# Substitutions at the interface of a minibinder with a DUF1311 protein

The starting design is a 70-residue helical minibinder that lays its third and fourth helices against the target, a DUF1311 domain-containing protein from the Telluria group. All structures and binding outcomes here are model predictions, and experiments might show otherwise.

Target sequence: MMKKVFAALLLCASGSALAYSSCGWHSDLEGVPCLSQEYQRAQRELNDRYSSLTLRLDNRGREQLERSQQEWKKTRVERCTRREGNSIFVDLDCGISRTDTRTRFLKERLDECYRSGCINERLKERP

Starting design: MSPSEIEALEDRLARENPKFADFVEKLKEVTDEDELYELIWEALEQFSDEESFRAIKAAGKRALAALDAQ

Predicted structure:
């Protein structure tokens, strides 16, 4: 019988390479210098959105946002940091991705504040 | 980079940057690995050039060894 199913499998394998950072493919063990600029960009964007949101919030909202931000930072450690013996590895691709996701969350909360009023209960989330 | 070169780099960064000196001092006070890792991520938010990354990793490794010795 025909063995042409083999060619279709090759086409399916090509799609996974599209998820890389602008620095190309890096493991968390290798890619520190290139990824530092991307992490700095992601961090600046997060900081800008965080600052804008705090300016719109009341004191209670700011306290809730700060608490969820500290909890989010703990998840960044848990997800993006690995220990191997006496070595510490930081996965900057993981850090960039989580920071961009957090920034999107903060933008959404800021847009709500502008459109219809801030909803403090929604500040507790840690995506 | 040799151990002595890394030490000189850390000393220079601490002299030039009070926030880097503060990071190094906070590392001496950590009580567990998670505190150590949070400090490293916070330093990476503030110091993103290649020299700083090398110094942060070296200081973090030293702090981890100190925790393990306790």
């Amino acid at each position: 019988m025909m063995k042409k199913v083999f060619a279709a499998l090759l086409l399916c394998a090509s799609g996974s390479a599209l998820a890389y950072s602008s620095c190309g493919w890096h493991s968390d063990l290798e890619g520190v210098p290139c990824l530092s600029q991307e992490y700095q960009r992601a961090q600046r964007e997060l900081n800008d959105r965080y600052s804008s949101l705090t300016l719109r919030l009341d004191n209670r909202g700011r306290e809730q946002l700060e608490r969820s931000q500290q909890e989010w930072k703990k998840t960044r450690v848990e997800r993006c940091t690995r220990r191997e013996g006496n070595s510490i590895f930081v996965d900057l691709d993981c850090g960039i991705s989580r920071t961009d996701t957090r920034t999107r969350f903060l933008k959404e909360r800021l847009d709500e504040c502008y459109r219809s009023g801030c909803i403090n209960e929604r500040l507790k989330e840690r995506p | 980079m040799s151990p002595s070169e890394i030490e000189a780099l850390e000393d220079r960064l601490a002299r030039e940057n009070p926030k880097f000196a503060d990071f190094v001092e906070k590392l001496k006070e950590v009580t567990d690995e998670d505190e150590l890792y949070e400090l490293i991520w916070e330093a990476l938010e503030q110091f993103s050039d290649e020299e700083s990354f090398r110094a942060i990793k070296a200081a973090g490794k030293r702090a981890l060894a100190a925790l393990d010795a306790q």

On binder helix 3, Trp41 sits among target Tyr39, Arg76, Val77, Cys80, Val90, Leu92 and Gly95 and hydrogen-bonds to target Thr81. Binder Tyr37, Ile40 and Leu64 gather around target Ile88, on a strand, while binder Phe53 meets target Val32, Ser36 and Leu92. Salt bridges link binder Glu45 to target Arg76, and binder Glu33 and Asp68 to target Arg83. Each candidate is made from the working design, the best so far, and compared with it.

## E33D+W41D+S48R

What E33D+W41D+S48R does is sharply reduce predicted binding. The binder cannot be placed reliably, so its new contacts are unknown. A small charged aspartate is probably a poor fit for the largely nonpolar site of binder Trp41, though the other substitutions may contribute. The starting design is retained.

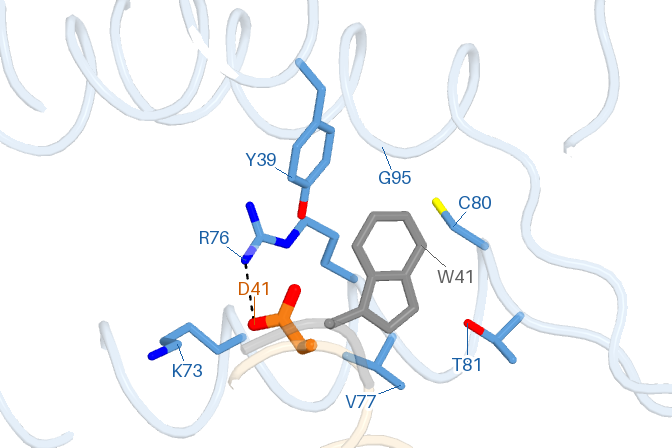
W41D is shown with the old side chain gray, the new one orange, and target Tyr39, Arg76, Val77 and Thr81 among the residues in blue. Each close-up shows one of several predicted models, with close polar atoms joined by dashes; the description keeps to bonds found in a majority of the models.

## E33K+Y37N

The E33K+Y37N substitutions greatly reduce predicted affinity. Binder Lys33 still touches target Arg83, but a like charge replaces the salt bridge. Binder Asn37 reaches only target Thr81, where tyrosine also covered Val77 and Ile88. Lost charge pairing and lost nonpolar contact are both plausible causes.

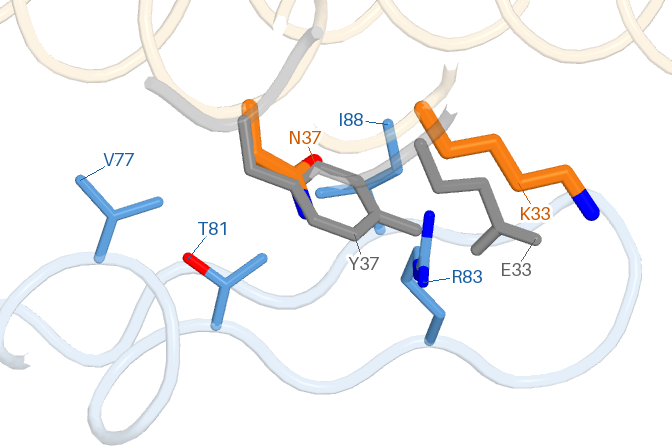
Y37N and E33K appear with target Val77, Thr81, Arg83 and Ile88.

## L36R+Y37D+E50L

The binder with L36R+Y37D+E50L is predicted to underperform the working design by a wide margin. Binder Asp37 gains a salt bridge to target Arg83 but gives up Val77 and Ile88, and binder Arg36 brings positive charge close to that same arginine. These costs may outweigh the closer fit of binder Leu50 against target Pro33.

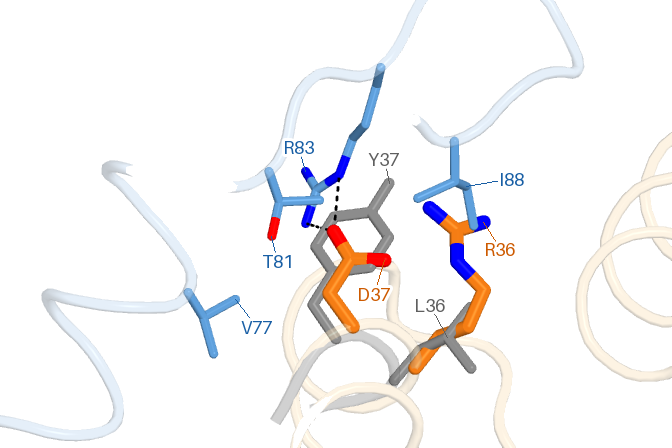
Y37D and L36R are drawn beside target Val77, Thr81, Arg83 and Ile88.

## E33V+L44N

For E33V+L44N, the computed consequence is that binding worsens. Binder Val33 cannot pair with target Arg83. Binder Asn44 trades leucine's contact with target Val90 for Tyr39, Leu92 and a backbone hydrogen bond to Gln40, which apparently does not cover the losses.

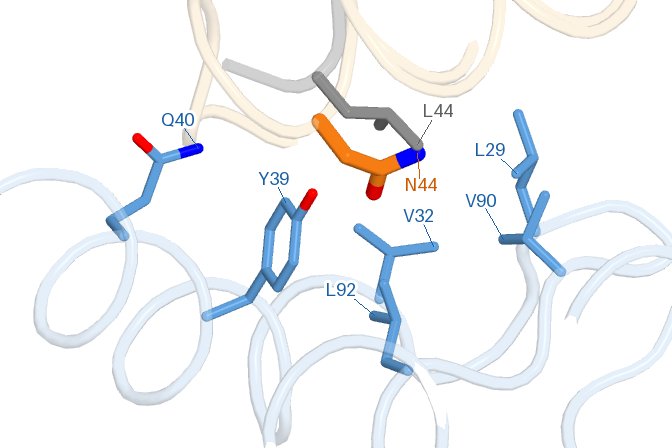
L44N is shown with target Tyr39, Gln40, Val90 and Leu92.

## E38M+L44T+E45M

Relative to the working design, E38M+L44T+E45M gives a poorer predicted binder. Binder Met45 stays against target Tyr39 and Gln43 but has no charge to offer Arg76. The shorter binder Thr44 loses target Val90, while binder Met38 preserves the contact with target Val77. Either loss could account for the decline.

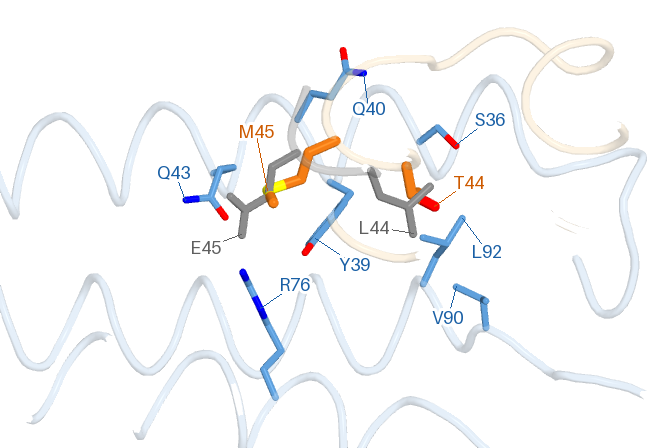
E45M and L44T appear with target Tyr39, Gln43, Arg76 and Val90.

## E45D+F53I

What E45D+F53I does is boost predicted binding. Binder Asp45, one methylene shorter than glutamate, keeps the salt bridge to target Arg76 and now hydrogen-bonds to target Tyr39 and Gln43. Binder Ile53 retains target Ser36 and Leu92 but releases Val32. A better-placed carboxylate is the likely benefit, although neither substitution is tested alone. This candidate becomes the working design.

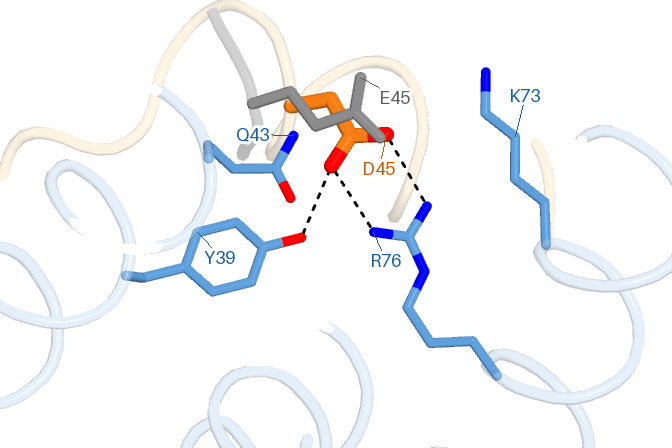
E45D is drawn with target Tyr39, Gln43, Lys73 and Arg76.

## L44N+D45N

The L44N+D45N substitutions reduce modelled affinity. Binder Asn45 resembles aspartate in shape and still hydrogen-bonds to target Tyr39, but loses the Arg76 salt bridge and the Gln43 hydrogen bond. Both new asparagines make backbone hydrogen bonds with target Gln40, which seem not to replace the missing charge.

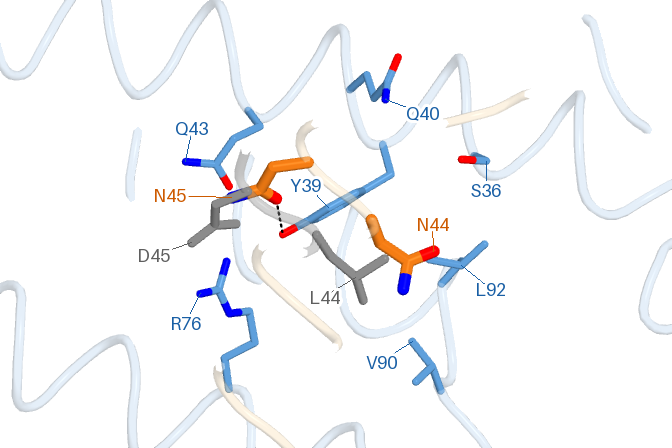
D45N and L44N are shown near target Tyr39, Gln40, Gln43 and Arg76.

## E33D+W41R+L64S

The binder with E33D+W41R+L64S falls far short of the working design in predicted binding, and no dependable bound arrangement emerges. Arginine is large but lacks the broad nonpolar face of binder Trp41. Serine is probably too small to cover target Arg83, Ser87 and Ile88 as binder Leu64 does.

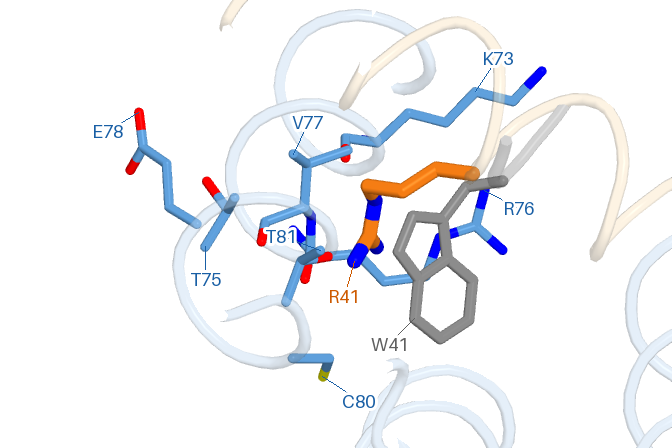
W41R, laid onto the earlier design's pose, appears with target Arg76, Val77, Cys80 and Thr81.

## E38R+I40Y

With E38R+I40Y, computed binding worsens. Binder Tyr40 keeps target Ile88 and adds Val90, while binder Arg38, like the glutamate before it, only grazes the target. Binder Asp45 loses its hydrogen bond to target Gln43, so the larger side chains may unsettle neighbouring interactions.

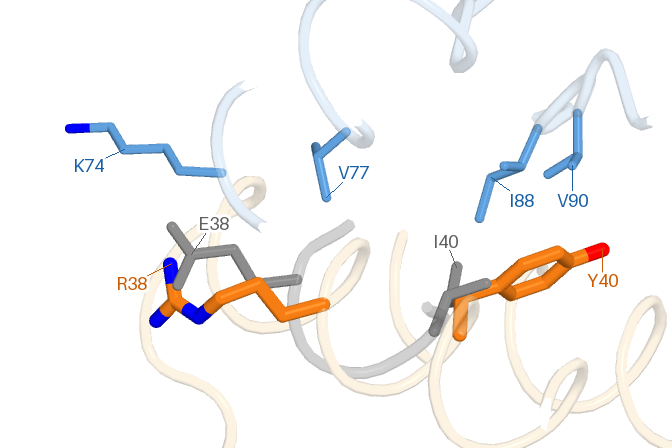
I40Y and E38R are drawn with target Lys74, Val77, Ile88 and Val90.

## E33A+D49M

Relative to the working design, E33A+D49M makes a much poorer predicted binder. Binder Ala33 forfeits the salt bridge to target Arg83. In the binder's loop, Met49 finds no lasting partner where aspartate brushed target Ser36 and Gln40. The lost bridge may matter, but the contacts do not fully explain so large a drop.

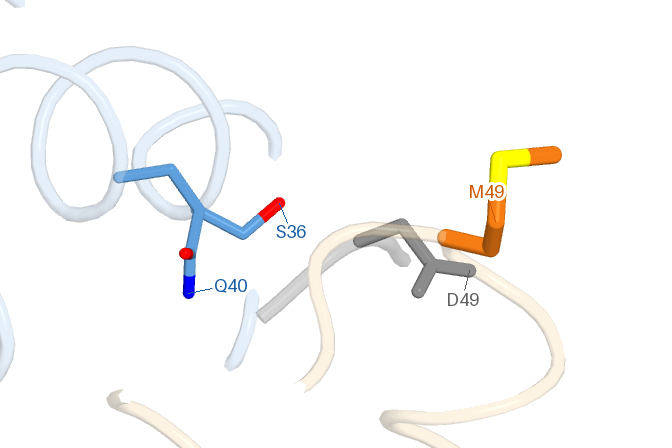
D49M is shown with target Ser36 and Gln40.

## E38D+L44F+D49Q

The E38D+L44F+D49Q substitutions strongly reduce predicted affinity. Binder Asp38 gains a salt bridge to target Lys74, and binder Phe44 rests on target Val90, which leucine only skimmed. Binder Gln49 makes no stable contact, and binder Ser48 and Leu64 lose target Tyr39 and Ser87, respectively. These mixed changes offer no clear cause.

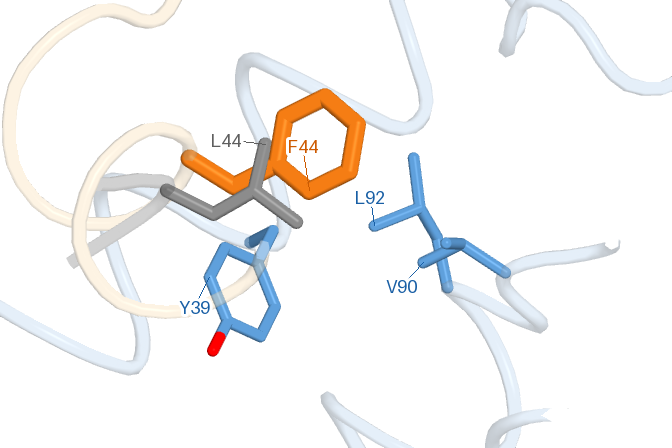
L44F appears beside target Tyr39, Val90 and Leu92.

## W41F+L64W

The binder with W41F+L64W is expected to underperform the working design severely. Binder Phe41 occupies the tryptophan's site but no longer reaches target Tyr39 or Gly95, and it has no ring NH to donate to target Thr81. Binder Trp64 gains a hydrogen bond to the backbone of target Asn86 while losing Ser87. An aromatic ring alone may be insufficient at position 41, though bulk at 64 could also be responsible.

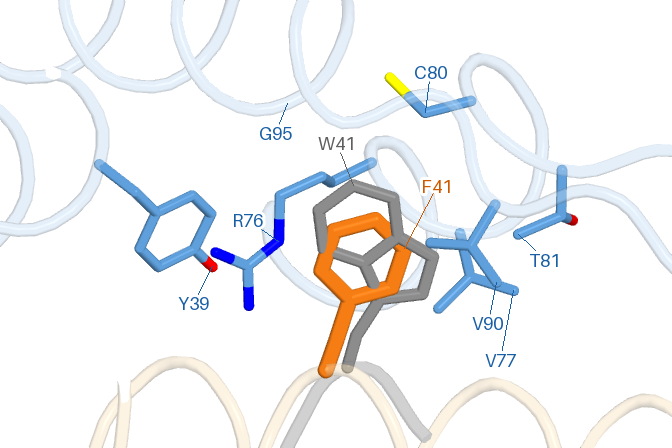
W41F is drawn among target Tyr39, Arg76, Val77, Cys80, Thr81, Val90 and Gly95.

## D45E+L64F

For D45E+L64F, modelled binding worsens greatly. Restoring binder Glu45 keeps the salt bridge to target Arg76 but removes the hydrogen bonds to Tyr39 and Gln43, consistent with a preference for the shorter acid. Binder Phe64 exchanges target Ser87 for Asn86, and binder Leu36 leaves target Ile88, so the larger ring may share the cost.

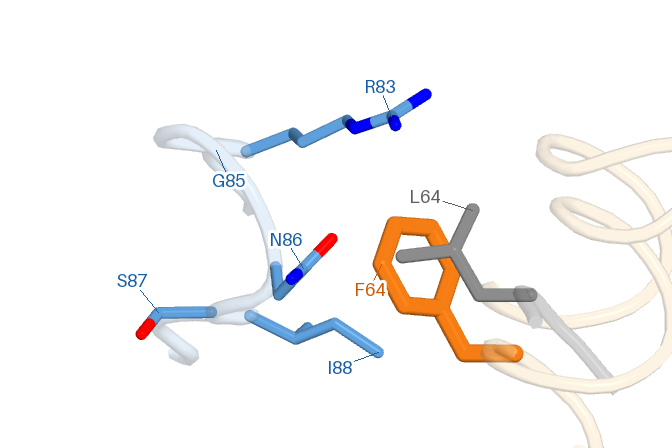
L64F is shown with target Arg83, Asn86, Ser87 and Ile88.

## E38W+I40F

Compared with the working design, E38W+I40F yields a far weaker predicted binder. Binder Trp38 newly lies against target Lys73 and Lys74, and binder Phe40 keeps target Ile88. However, binder Asp45 loses its hydrogen bond to target Gln43, and binder Ile53 parts from target Ser36. Added bulk again appears to disturb the fit elsewhere.

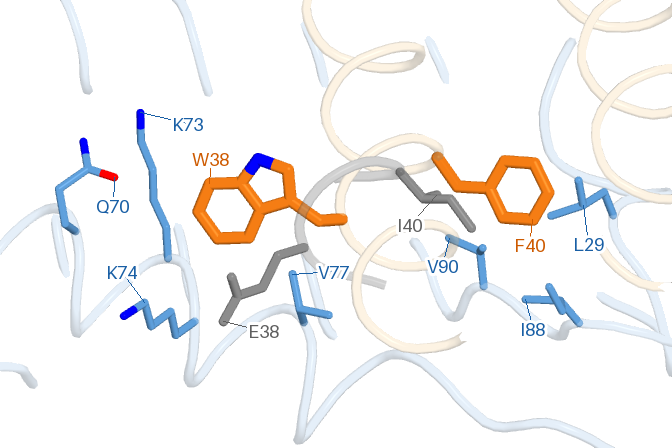
E38W and I40F appear with target Lys73, Lys74, Val77 and Ile88.

## E33Y+G60I+K61N

What E33Y+G60I+K61N does is lower predicted binding. The binder shifts on the target, with its Ile60 meeting target Trp25 and its Asn61 just reaching target Ser27; both positions previously lay near target Ile88. Binder Tyr33 cannot form the salt bridge to target Arg83. A side chain in place of glycine may force the movement.

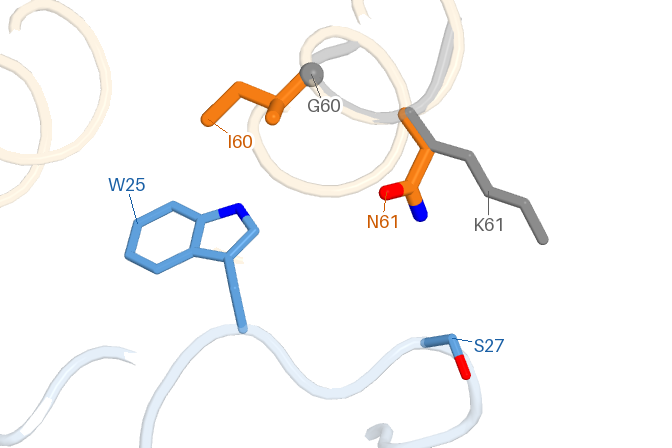
K61N and G60I are shown with target Trp25 and Ser27, with the old binder laid onto the new pose.

## L36I+G60L+L64Q

The L36I+G60L+L64Q substitutions cut computed affinity sharply. Binder Ile36 largely withdraws from target Ile88, and binder Leu60 finds no consistent partner. Binder Gln64 hydrogen-bonds to the backbone of target Asn86 and keeps Ile88, but loses Arg83 and Ser87. Looser packing over this strand is a plausible cause.

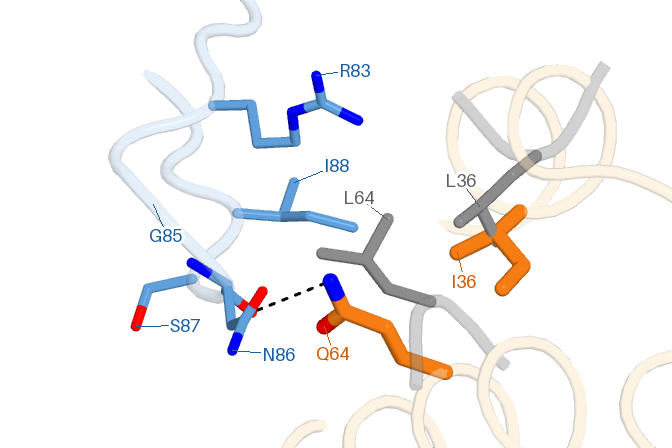
L64Q and L36I are drawn with target Arg83, Asn86, Ser87 and Ile88.

## Y37F+S48R+I53V

The binder with Y37F+S48R+I53V trails the working design in predicted binding. Binder Phe37 keeps target Thr81 and Ile88 and adds Arg82 and Arg83. Binder Arg48 moves from target Tyr39 to Gln40, and the smaller binder Val53 exchanges target Ser36 and Leu92 for Val32. The lost contacts point to positions 48 and 53, without establishing either as the cause.

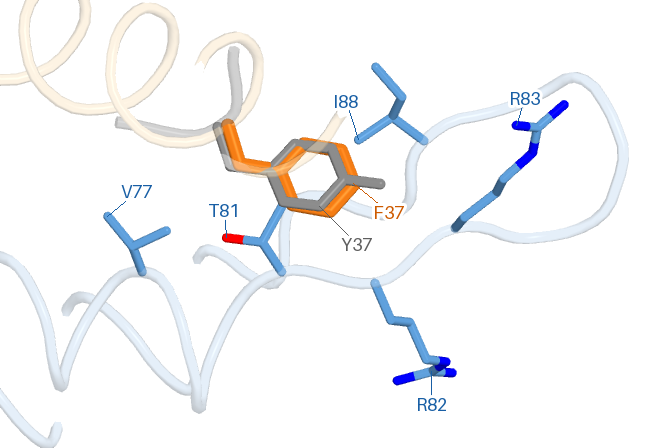
Y37F appears with target Thr81, Arg82, Arg83 and Ile88.

## W41Y+L64W

With W41Y+L64W, predicted binding worsens greatly. The binder's position on the target is too uncertain for its contacts to be read. Like phenylalanine, binder Tyr41 offers one ring in place of two and may leave the site underfilled. Both of those substitutions come paired with L64W, however, so a poor fit of binder Trp64 remains another possible explanation.

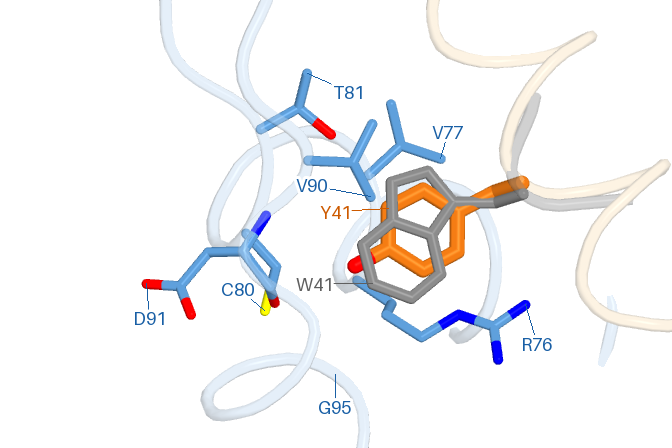
W41Y is shown with target Arg76, Val77, Cys80, Thr81 and Val90.

## Y37K+R54Y+K57L

Relative to the working design, Y37K+R54Y+K57L gives a better predicted binder. Binder Tyr54 covers target Leu29, Val32 and Pro33, where arginine had no lasting contact. Binder Leu57 meets target Asp28, Leu29 and Val90, where lysine only brushed Leu29. Binder Lys37 preserves the contacts with target Thr81 and Ile88, presumably through its long aliphatic stem. Burial of nonpolar surface by helix 4 probably outweighs the loss of the hydrogen bond from binder Asp45 to target Tyr39, though the individual effects are not separated. All three substitutions are carried forward.

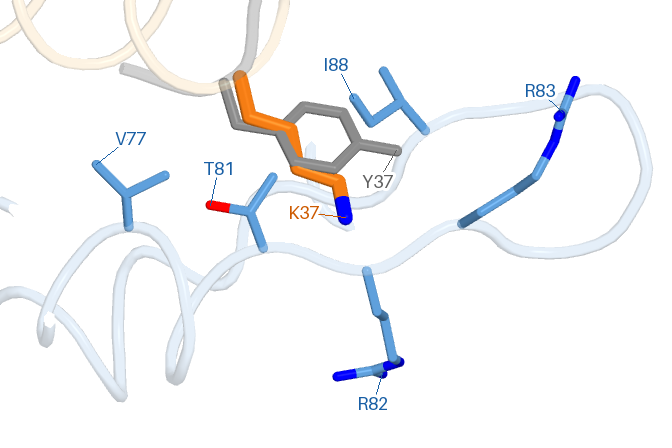
Y37K is drawn with target Val77, Thr81, Arg82, Arg83 and Ile88.

## The final design: Y37K+E45D+F53I+R54Y+K57L

The best design overall combines E45D+F53I with Y37K+R54Y+K57L. It is predicted to bind better than the starting design, and its interface is modelled with confidence.

Final design: MSPSEIEALEDRLARENPKFADFVEKLKEVTDEDELKELIWEALDQFSDEESIYAILAAGKRALAALDAQ

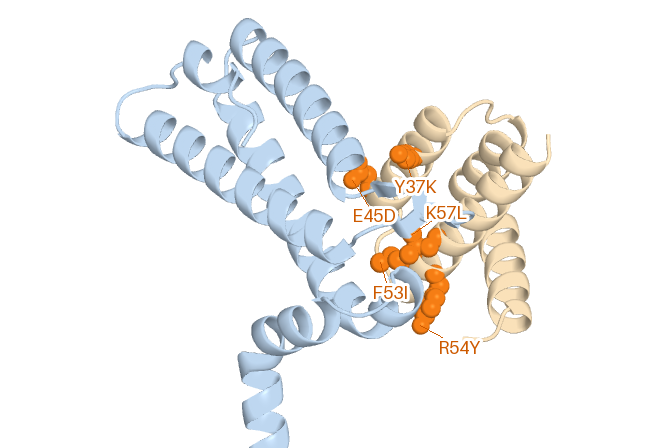
The whole final complex is shown with the target pale blue, the binder pale orange, and the side chains that differ from the start as orange spheres.

## What this target wants from a binder

Because every candidate carries several substitutions, preferences at single positions are inferences. On binder helix 3, the predictions favor tryptophan at 41, filling the site around target Val77, Cys80 and Val90 and hydrogen-bonding to Thr81. They favor a short acid at 45, where aspartate ends up paired with target Lys73 and Arg76 and hydrogen-bonded to Gln43. Binder Leu36, Ile40 and a long side chain at 37 cover target Ile88, while binder Leu44 rests against target Tyr39.

On binder helix 4, the predictions favor largely nonpolar side chains at 53, 54 and 57, spread over target Leu29, Val32, Pro33 and Val90, and leucine at 64 against target Arg83, Ser87 and Ile88. Polar links complete the interface: binder Glu33 and Asp68 pair with target Arg83, binder Lys61 pairs with target Asp28, and binder Glu50 hydrogen-bonds to target Ser36.

The predictions weigh against replacing binder Trp41 or Leu64, removing the negative charge at 33 or 45, putting a short polar residue at 37, and adding bulk at 38, 40 or 60. They favor extending the binder's nonpolar coverage of the target while keeping the tryptophan and the salt bridges in place.